Substitutions in a minibinder against an Mrr restriction endonuclease

The target is part of the Mrr restriction endonuclease from Micrococcales.

Target sequence: MSDTANIVKESEVPIWPVFVIHVLRVLSTGETLHRRDIVSSAIDSAGLSKSARAETLNTGGLRSEQRLGWAISNLLKAGWIERPVRANYRITPVGRE

Starting binder sequence: MSAAERRRAVDRIFNRLLQAMERRIAEKRRRGAMTPRFVRNVNAVMARQLAIYMRLLRGDPDAVEEAQRLAEEAYELILKPD

In silico complex, binder last:
Amino acid sequence: MSDTANIVKESEVPIWPVFVIHVLRVLSTGETLHRRDIVSSAIDSAGLSKSARAETLNTGGLRSEQRLGWAISNLLKAGWIERPVRANYRITPVGRE
Amino acid sequence: MSAAERRRAVDRIFNRLLQAMERRIAEKRRRGAMTPRFVRNVNAVMARQLAIYMRLLRGDPDAVEEAQRLAEEAYELILKPD
Repeated sequence: MSDTANIVKESEVPIWPVFVIHVLRVLSTGETLHRRDIVSSAIDSAGLSKSARAETLNTGGLRSEQRLGWAISNLLKAGWIERPVRANYRITPVGRE
Repeated sequence: MSAAERRRAVDRIFNRLLQAMERRIAEKRRRGAMTPRFVRNVNAVMARQLAIYMRLLRGDPDAVEEAQRLAEEAYELILKPD
């Protein structure tokens, strides 16, 4: 953002690795939660402004939802969370680290 | 460079990278060009982003340089025109 040589509008939405932290926090109780509830709670945990929540991609979808999807997907791939039943997620012992 | 300065630098690098990736993925989807190789390359870039970010949080002073290297490699792997 501070370098004028690369004038690209910076998104107000956190990068997906930051959302990883918030997803793990939401799941830290060990409870199995539905994807929709995880997304909603992680957005609240991250403190997204109304404008950040409303920020859209070129395709018209919400940037926050795409970045949270990437966070969840990458947490699954790393083995830090698991999906015991469709659309429901739970933290693993590795993710509790 | 302080830990806070390193985090801001990596956040900036990765946000620029992610915005470019989001545009490229949208373009590939629109064209029906989401090949398995492209998807694997995107996944590899993301896995490295996570690894670098975790090193950053642990205080690794090299994380900024690694983030810049990843951004350069991501250009070659997924962002440059076909």

All structures and changes in binding described here come from computation, not from measurement.

What happens when Tyr53, in the binder's second helix, is changed to Leu?

Prediction: The design ranks far lower than the start. Tyr53 lies against the target's Ile15, Pro17 and Val18, whereas the Leu variant cannot be placed reliably on the target. A smaller side chain probably covers this nonpolar patch less well than a flat ring does.

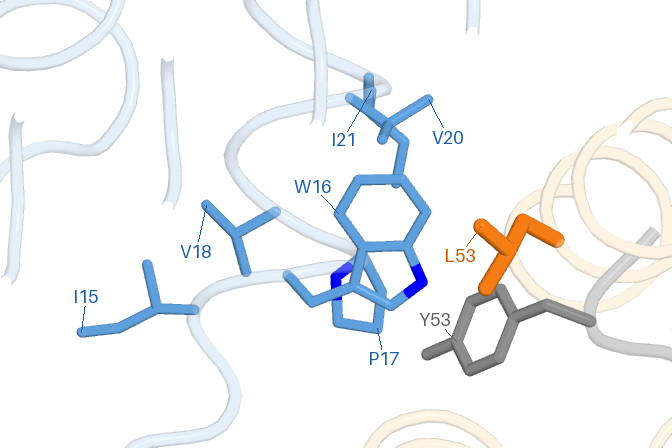
Tyr53 to Leu near target Ile15, Pro17 and Val18, with the old side chain gray, the new one orange and target residues blue. The close-ups each come from a single predicted structure, whose polar contacts are dashed; the text counts only contacts that most of the models share.

How does Phe14 to Asp, in the binder's first helix, affect binding?

Prediction: Binding is essentially unchanged. Asp touches the target's Ile15 as Phe did, so an aromatic ring appears dispensable here. With no gain, Phe14 stays.

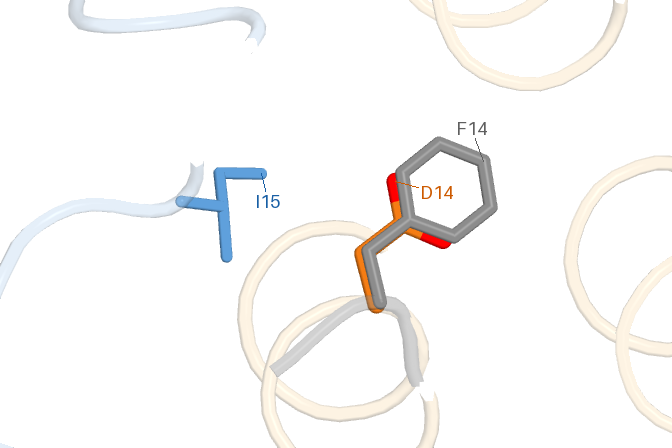
Phe14 to Asp beside target Ile15.

What is the effect of Gln19 to Arg in the first helix?

Prediction: The substitution impairs binding. Gln19 rests on the target's Ser11 and hydrogen-bonds to the backbone of Lys9 and Ser11, in a loop. With Arg, the binder's position becomes uncertain. The longer, charged side chain may be unable to meet that backbone as the amide does.

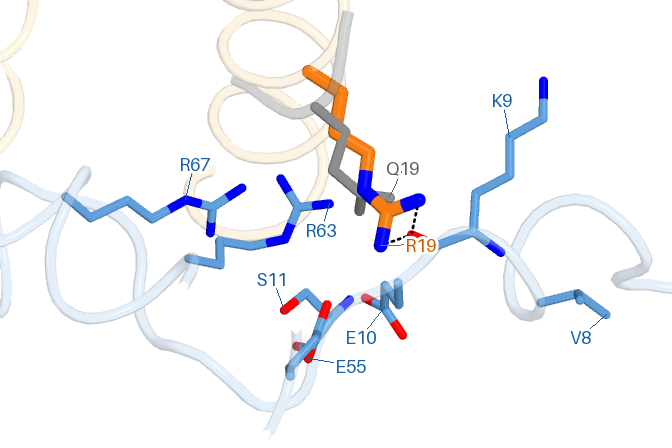
Gln19 to Arg near target Lys9, Glu10 and Ser11.

How does the binder fare with Leu50 to Ile in the second helix?

Prediction: Binding is greatly reduced. Leu50 sits against the target's Trp16 and Val20, and the Ile variant yields no dependable complex. Ile is just as nonpolar, but it branches next to the backbone, which may shorten its reach or fit the helix less well.

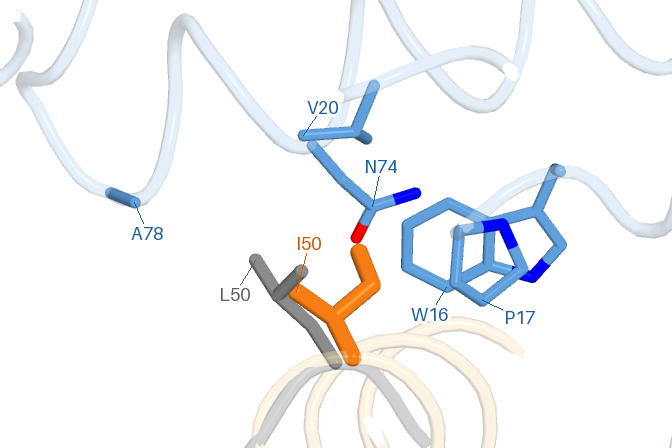
Leu50 to Ile, overlaid on the starting pose near target Trp16 and Val20.

What does Phe14 to Met do in the first helix?

Prediction: This design ranks lower. Phe14 touches the target's Ile15, while the Met variant has no well-defined pose. Since Asp is tolerated here, lost nonpolar surface is an unlikely cause, and the contacts leave the result unexplained.

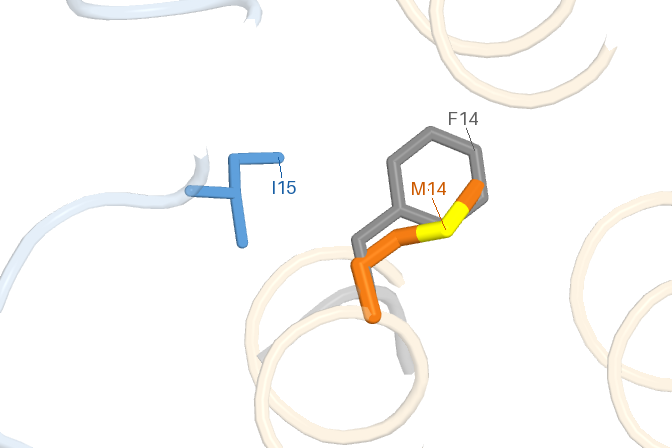
Phe14 to Met beside target Ile15.

How does Asp11 to Arg, early in the first helix, compare with the start?

Prediction: Binding is improved, and this becomes the working design. Asp11 only grazes the target's Ile15, and Arg grazes Val18 as well. Longer reach or the reversed charge may help, but such light contacts do not establish why.

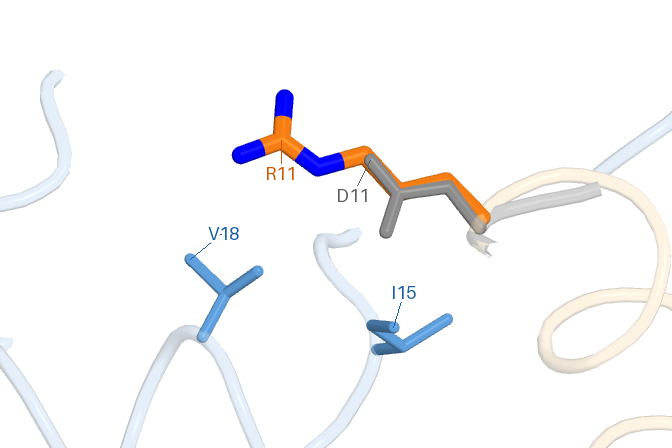
Asp11 to Arg near target Ile15 and Val18.

With Arg11 in place, what follows from Asn43 to Gln in the second helix?

Prediction: The design ranks far below the working design. Asn43 hydrogen-bonds to the target's Lys77, but with Gln the arrangement of the complex is in doubt. Both carry an amide, so the extra length may be what spoils the fit.

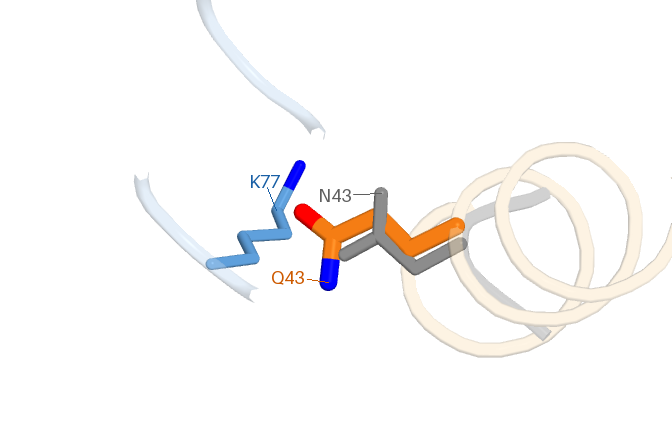
Asn43 to Gln, overlaid on the working design's pose beside target Lys77.

What happens with Arg29 to Thr in the first helix?

Prediction: Binding is sharply diminished. Arg29 makes no lasting contact with the target, yet the Thr variant cannot be docked with confidence. The contacts offer no explanation, although Thr is generally less suited to helices and could disturb the binder itself.

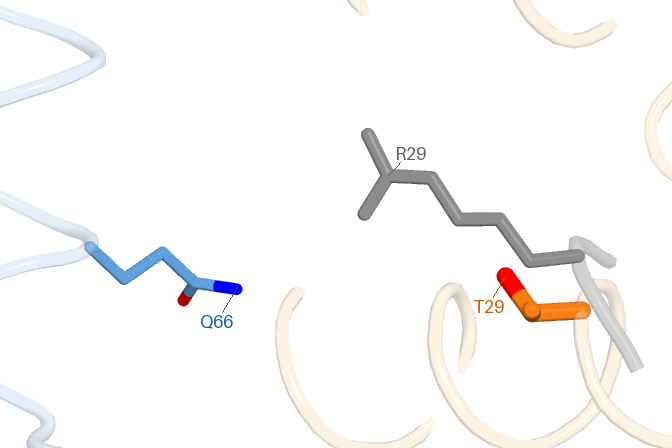
Arg29 to Thr near target Gln66.

How does Met54 to Trp, in the second helix, affect the design?

Prediction: It ranks much lower. Met54 leans on the target's Trp80, and no reliable pose emerges with Trp in its place. A rigid double ring may be too bulky for a space that flexible Met can adapt to.

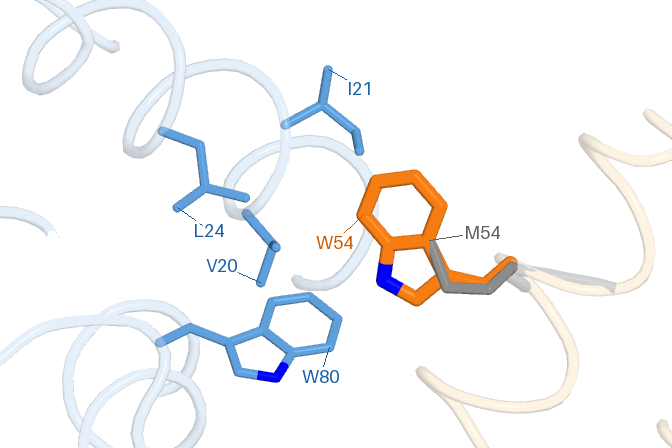
Met54 to Trp, overlaid on the working design's pose near target Ile21 and Trp80.

What comes of changing the binder's Leu57 to Glu in the second helix?

Prediction: Binding stays about the same, and Leu is kept. Both side chains touch the target's Ile21. Glu may supply that contact with its carbon stem while leaving its charge in water.

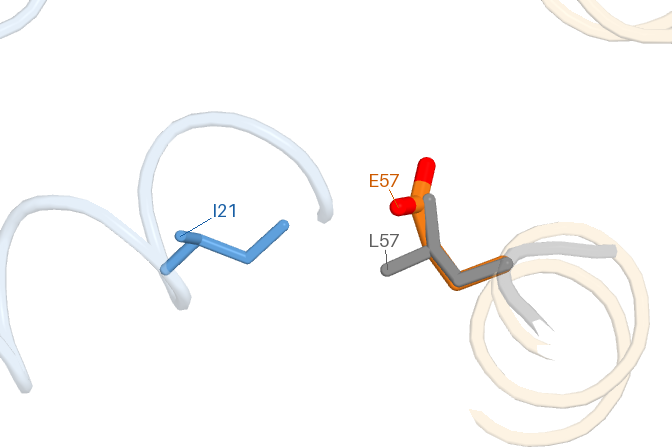
Binder Leu57 to Glu beside target Ile21.

What does Tyr53 to Ala do in the second helix?

Prediction: The substitution severely impairs binding. The ring that covers the target's Ile15, Pro17 and Val18 is gone, and the binder no longer has a clear placement. Taken with the Leu result, this suggests that the patch needs a large, probably aromatic partner.

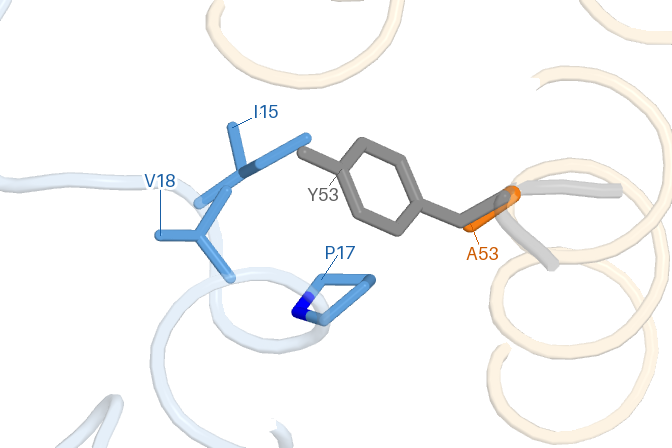
Tyr53 to Ala near target Ile15, Pro17 and Val18.

How does Gln19 to His, in the first helix, compare with the working design?

Prediction: Binding is reduced. His still touches the target's Ser11 but loses the hydrogen bond to its backbone, and the binder's Asn15 loses its own bond to that backbone too. As both Arg and His rank lower, this loop seems to favor the length and geometry of Gln.

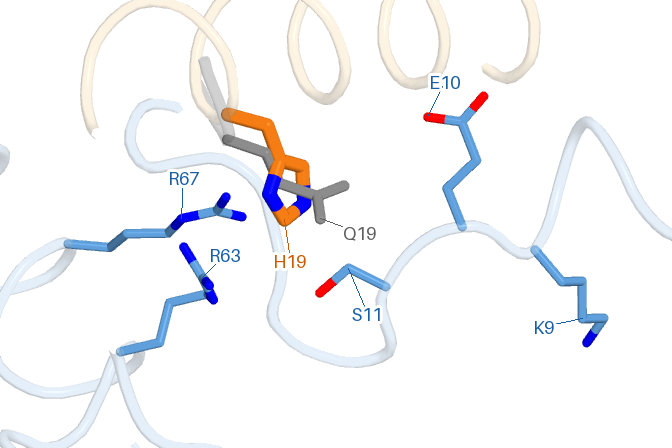
Gln19 to His near target Lys9 and Ser11.

What is the effect of Leu18 to Asp in the first helix?

Prediction: Binding is greatly boosted, and Asp18 joins Arg11 in the working design. Leu18 lies among the target's Ile15, Trp16, Arg67 and Trp70. Asp keeps touching Ile15, Arg67 and Trp70, but trades nonpolar contact with Trp16 for a hydrogen bond to its backbone. The binder's Met21 also takes over from Ile25 against Trp70.

The gain probably comes from giving a backbone NH an acceptor while placing a negative charge near Arg67. A site lined with nonpolar side chains can still hold polar groups that need partners.

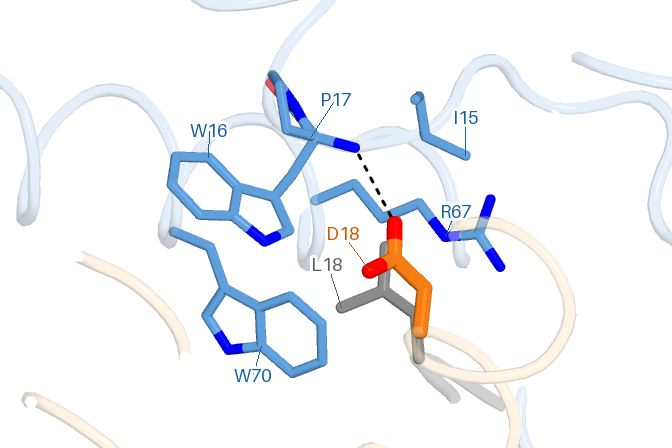
Leu18 to Asp among target Ile15, Trp16, Arg67 and Trp70.

What happens when Asn43, in the second helix, is changed to Asp?

Prediction: The design ranks about level, so Asn43 remains. The hydrogen bond to the target's Lys77 becomes a salt bridge, whose attraction may be offset by the cost of drawing charges out of water. Asp matches Asn in length and Gln does not, so size seems to matter more than charge.

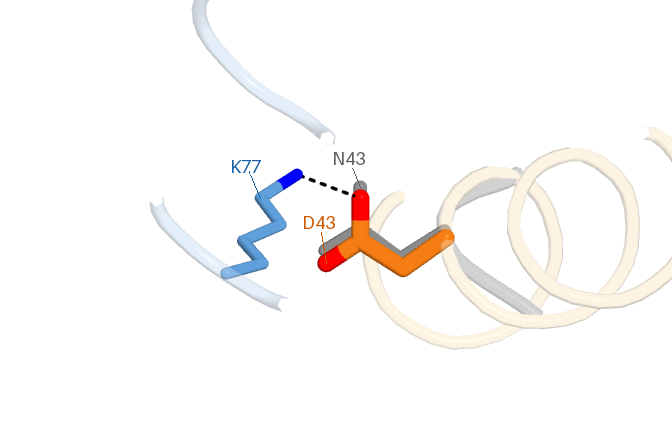
Asn43 to Asp beside target Lys77.

How does Arg23 to Glu, in the first helix, affect binding?

Prediction: There is no appreciable change, and Arg23 is retained. Arg has no persistent target contact, and Glu merely brushes the target's Asn58. The binder's Gln19 loses its hydrogen bond to the Lys9 backbone and its close fit against Ser11, apparently at little net cost.

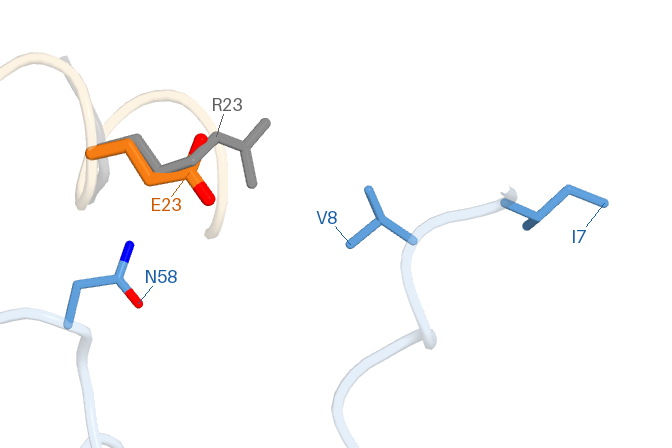
Arg23 to Glu near target Ile7, Val8 and Asn58.

What follows from Met46 to His in the second helix?

Prediction: Binding is about unchanged, so Met46 stays. His meets the same target residues, Trp16, Trp70 and Asn74, and the binder's Ile25 returns to Trp70. Either a flexible chain or a small ring seems able to fill this space.

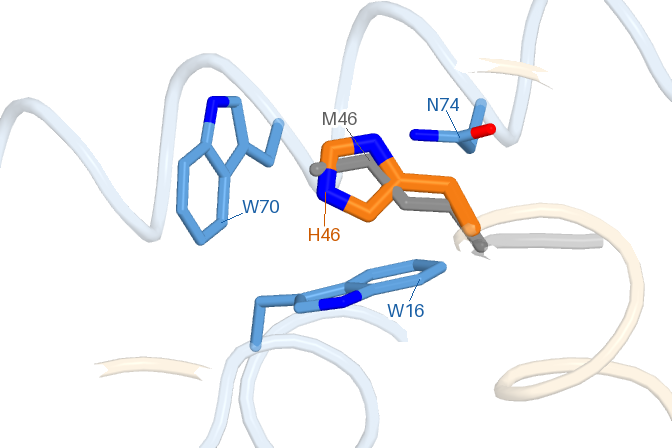
Met46 to His among target Trp16, Trp70 and Asn74.

How does the binder fare with Leu50 to Trp in the second helix?

Prediction: The design ranks higher, and Trp50 enters the working design. Leu50 by now touches the target's Trp16, Val20 and Trp80, and Trp keeps these while adding Pro17. The binder's Ile25 regains Trp70, but its Met54 loses Ile21 and Trp80, and its Leu57 loses Ile21. The broad ring presumably fills this nonpolar hollow well enough to outweigh those losses, consistent with a site that rewards the reach Ile lacks.

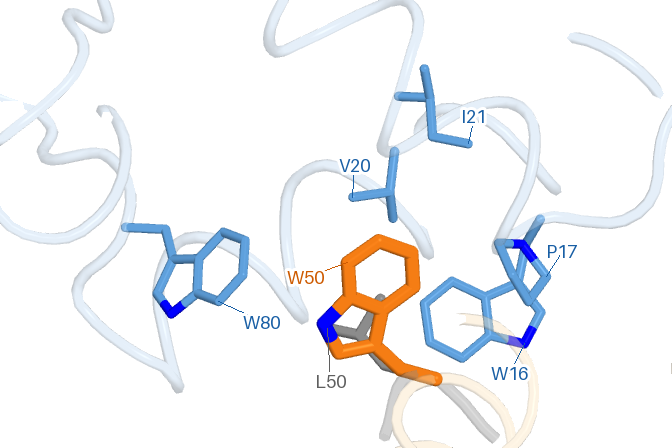
Leu50 to Trp among target Trp16, Pro17, Val20 and Trp80.

What does Asn15 to Lys do in the first helix?

Prediction: The design ranks far lower. Asn15 rests on the target's Ile15 and hydrogen-bonds to Arg67 and the Ser11 backbone, whereas Lys only skims Ile15. The binder shifts, its Asp18 loses contact with Arg67, and its Gln19 loses its bonds to the Lys9 and Ser11 backbone. Lys cannot accept a hydrogen bond and may repel Arg67, which could unsettle the whole polar network.

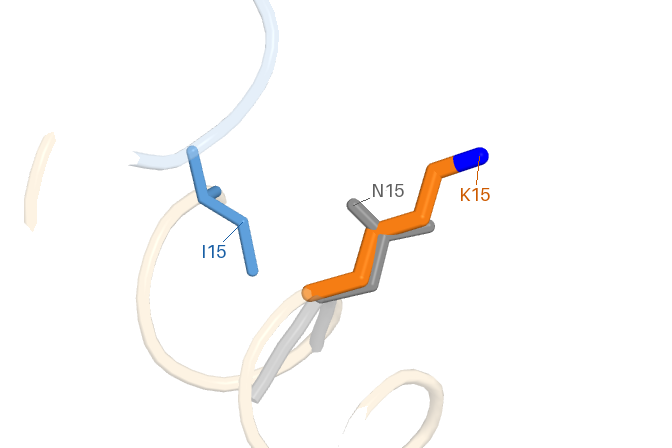
Asn15 to Lys beside target Ile15, with the earlier binder overlaid on the new pose.

The best design overall carries Asp11 to Arg, Leu18 to Asp and Leu50 to Trp. It ranks far above the start, and its confidently modelled interface also shows a salt bridge between binder Asp18 and target Arg67.

Final binder sequence: MSAAERRRAVRRIFNRLDQAMERRIAEKRRRGAMTPRFVRNVNAVMARQWAIYMRLLRGDPDAVEEAQRLAEEAYELILKPD

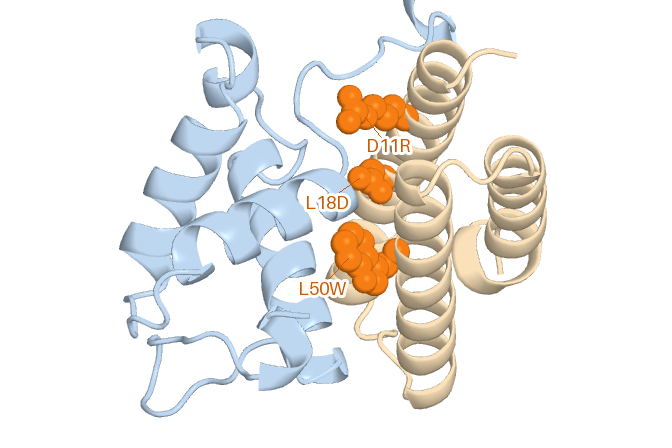
The final complex, with the target pale blue, the binder pale orange and the substituted side chains as orange spheres.

Along the binder's first helix, the predictions favor well-fitted polar side chains. Asp18 meets the target's Trp16 backbone and Arg67, Asn15 links Arg67 with the Ser11 backbone, and Gln19 holds the loop at Lys9 and Ser11. Binder Glu22 pairs with target Arg63 and Arg67, and binder Met21 and Ile25 cover Trp70, though none of these binder residues was varied. Arg is preferred to Asp at binder position 11.

Along the second helix, the predictions favor aromatic rings on the target's nonpolar surface: Trp50 against Trp16, Pro17, Val20 and Trp80, and Tyr53 against Ile15, Pro17 and Val18. Binder position 43 suits a short Asn or Asp facing Lys77, and position 46 takes Met or His. Binder Gln49, also untested, hydrogen-bonds to target Trp16.

In the binder, the predictions argue against Lys15, Arg19 or His19, a longer amide at 43, Ile50, a smaller side chain at 53 and Trp54. They also disfavor Met14 and Thr29, for less clear reasons. Acidic residues at 14, 23 and 57 are tolerated but bring no predicted gain in binding.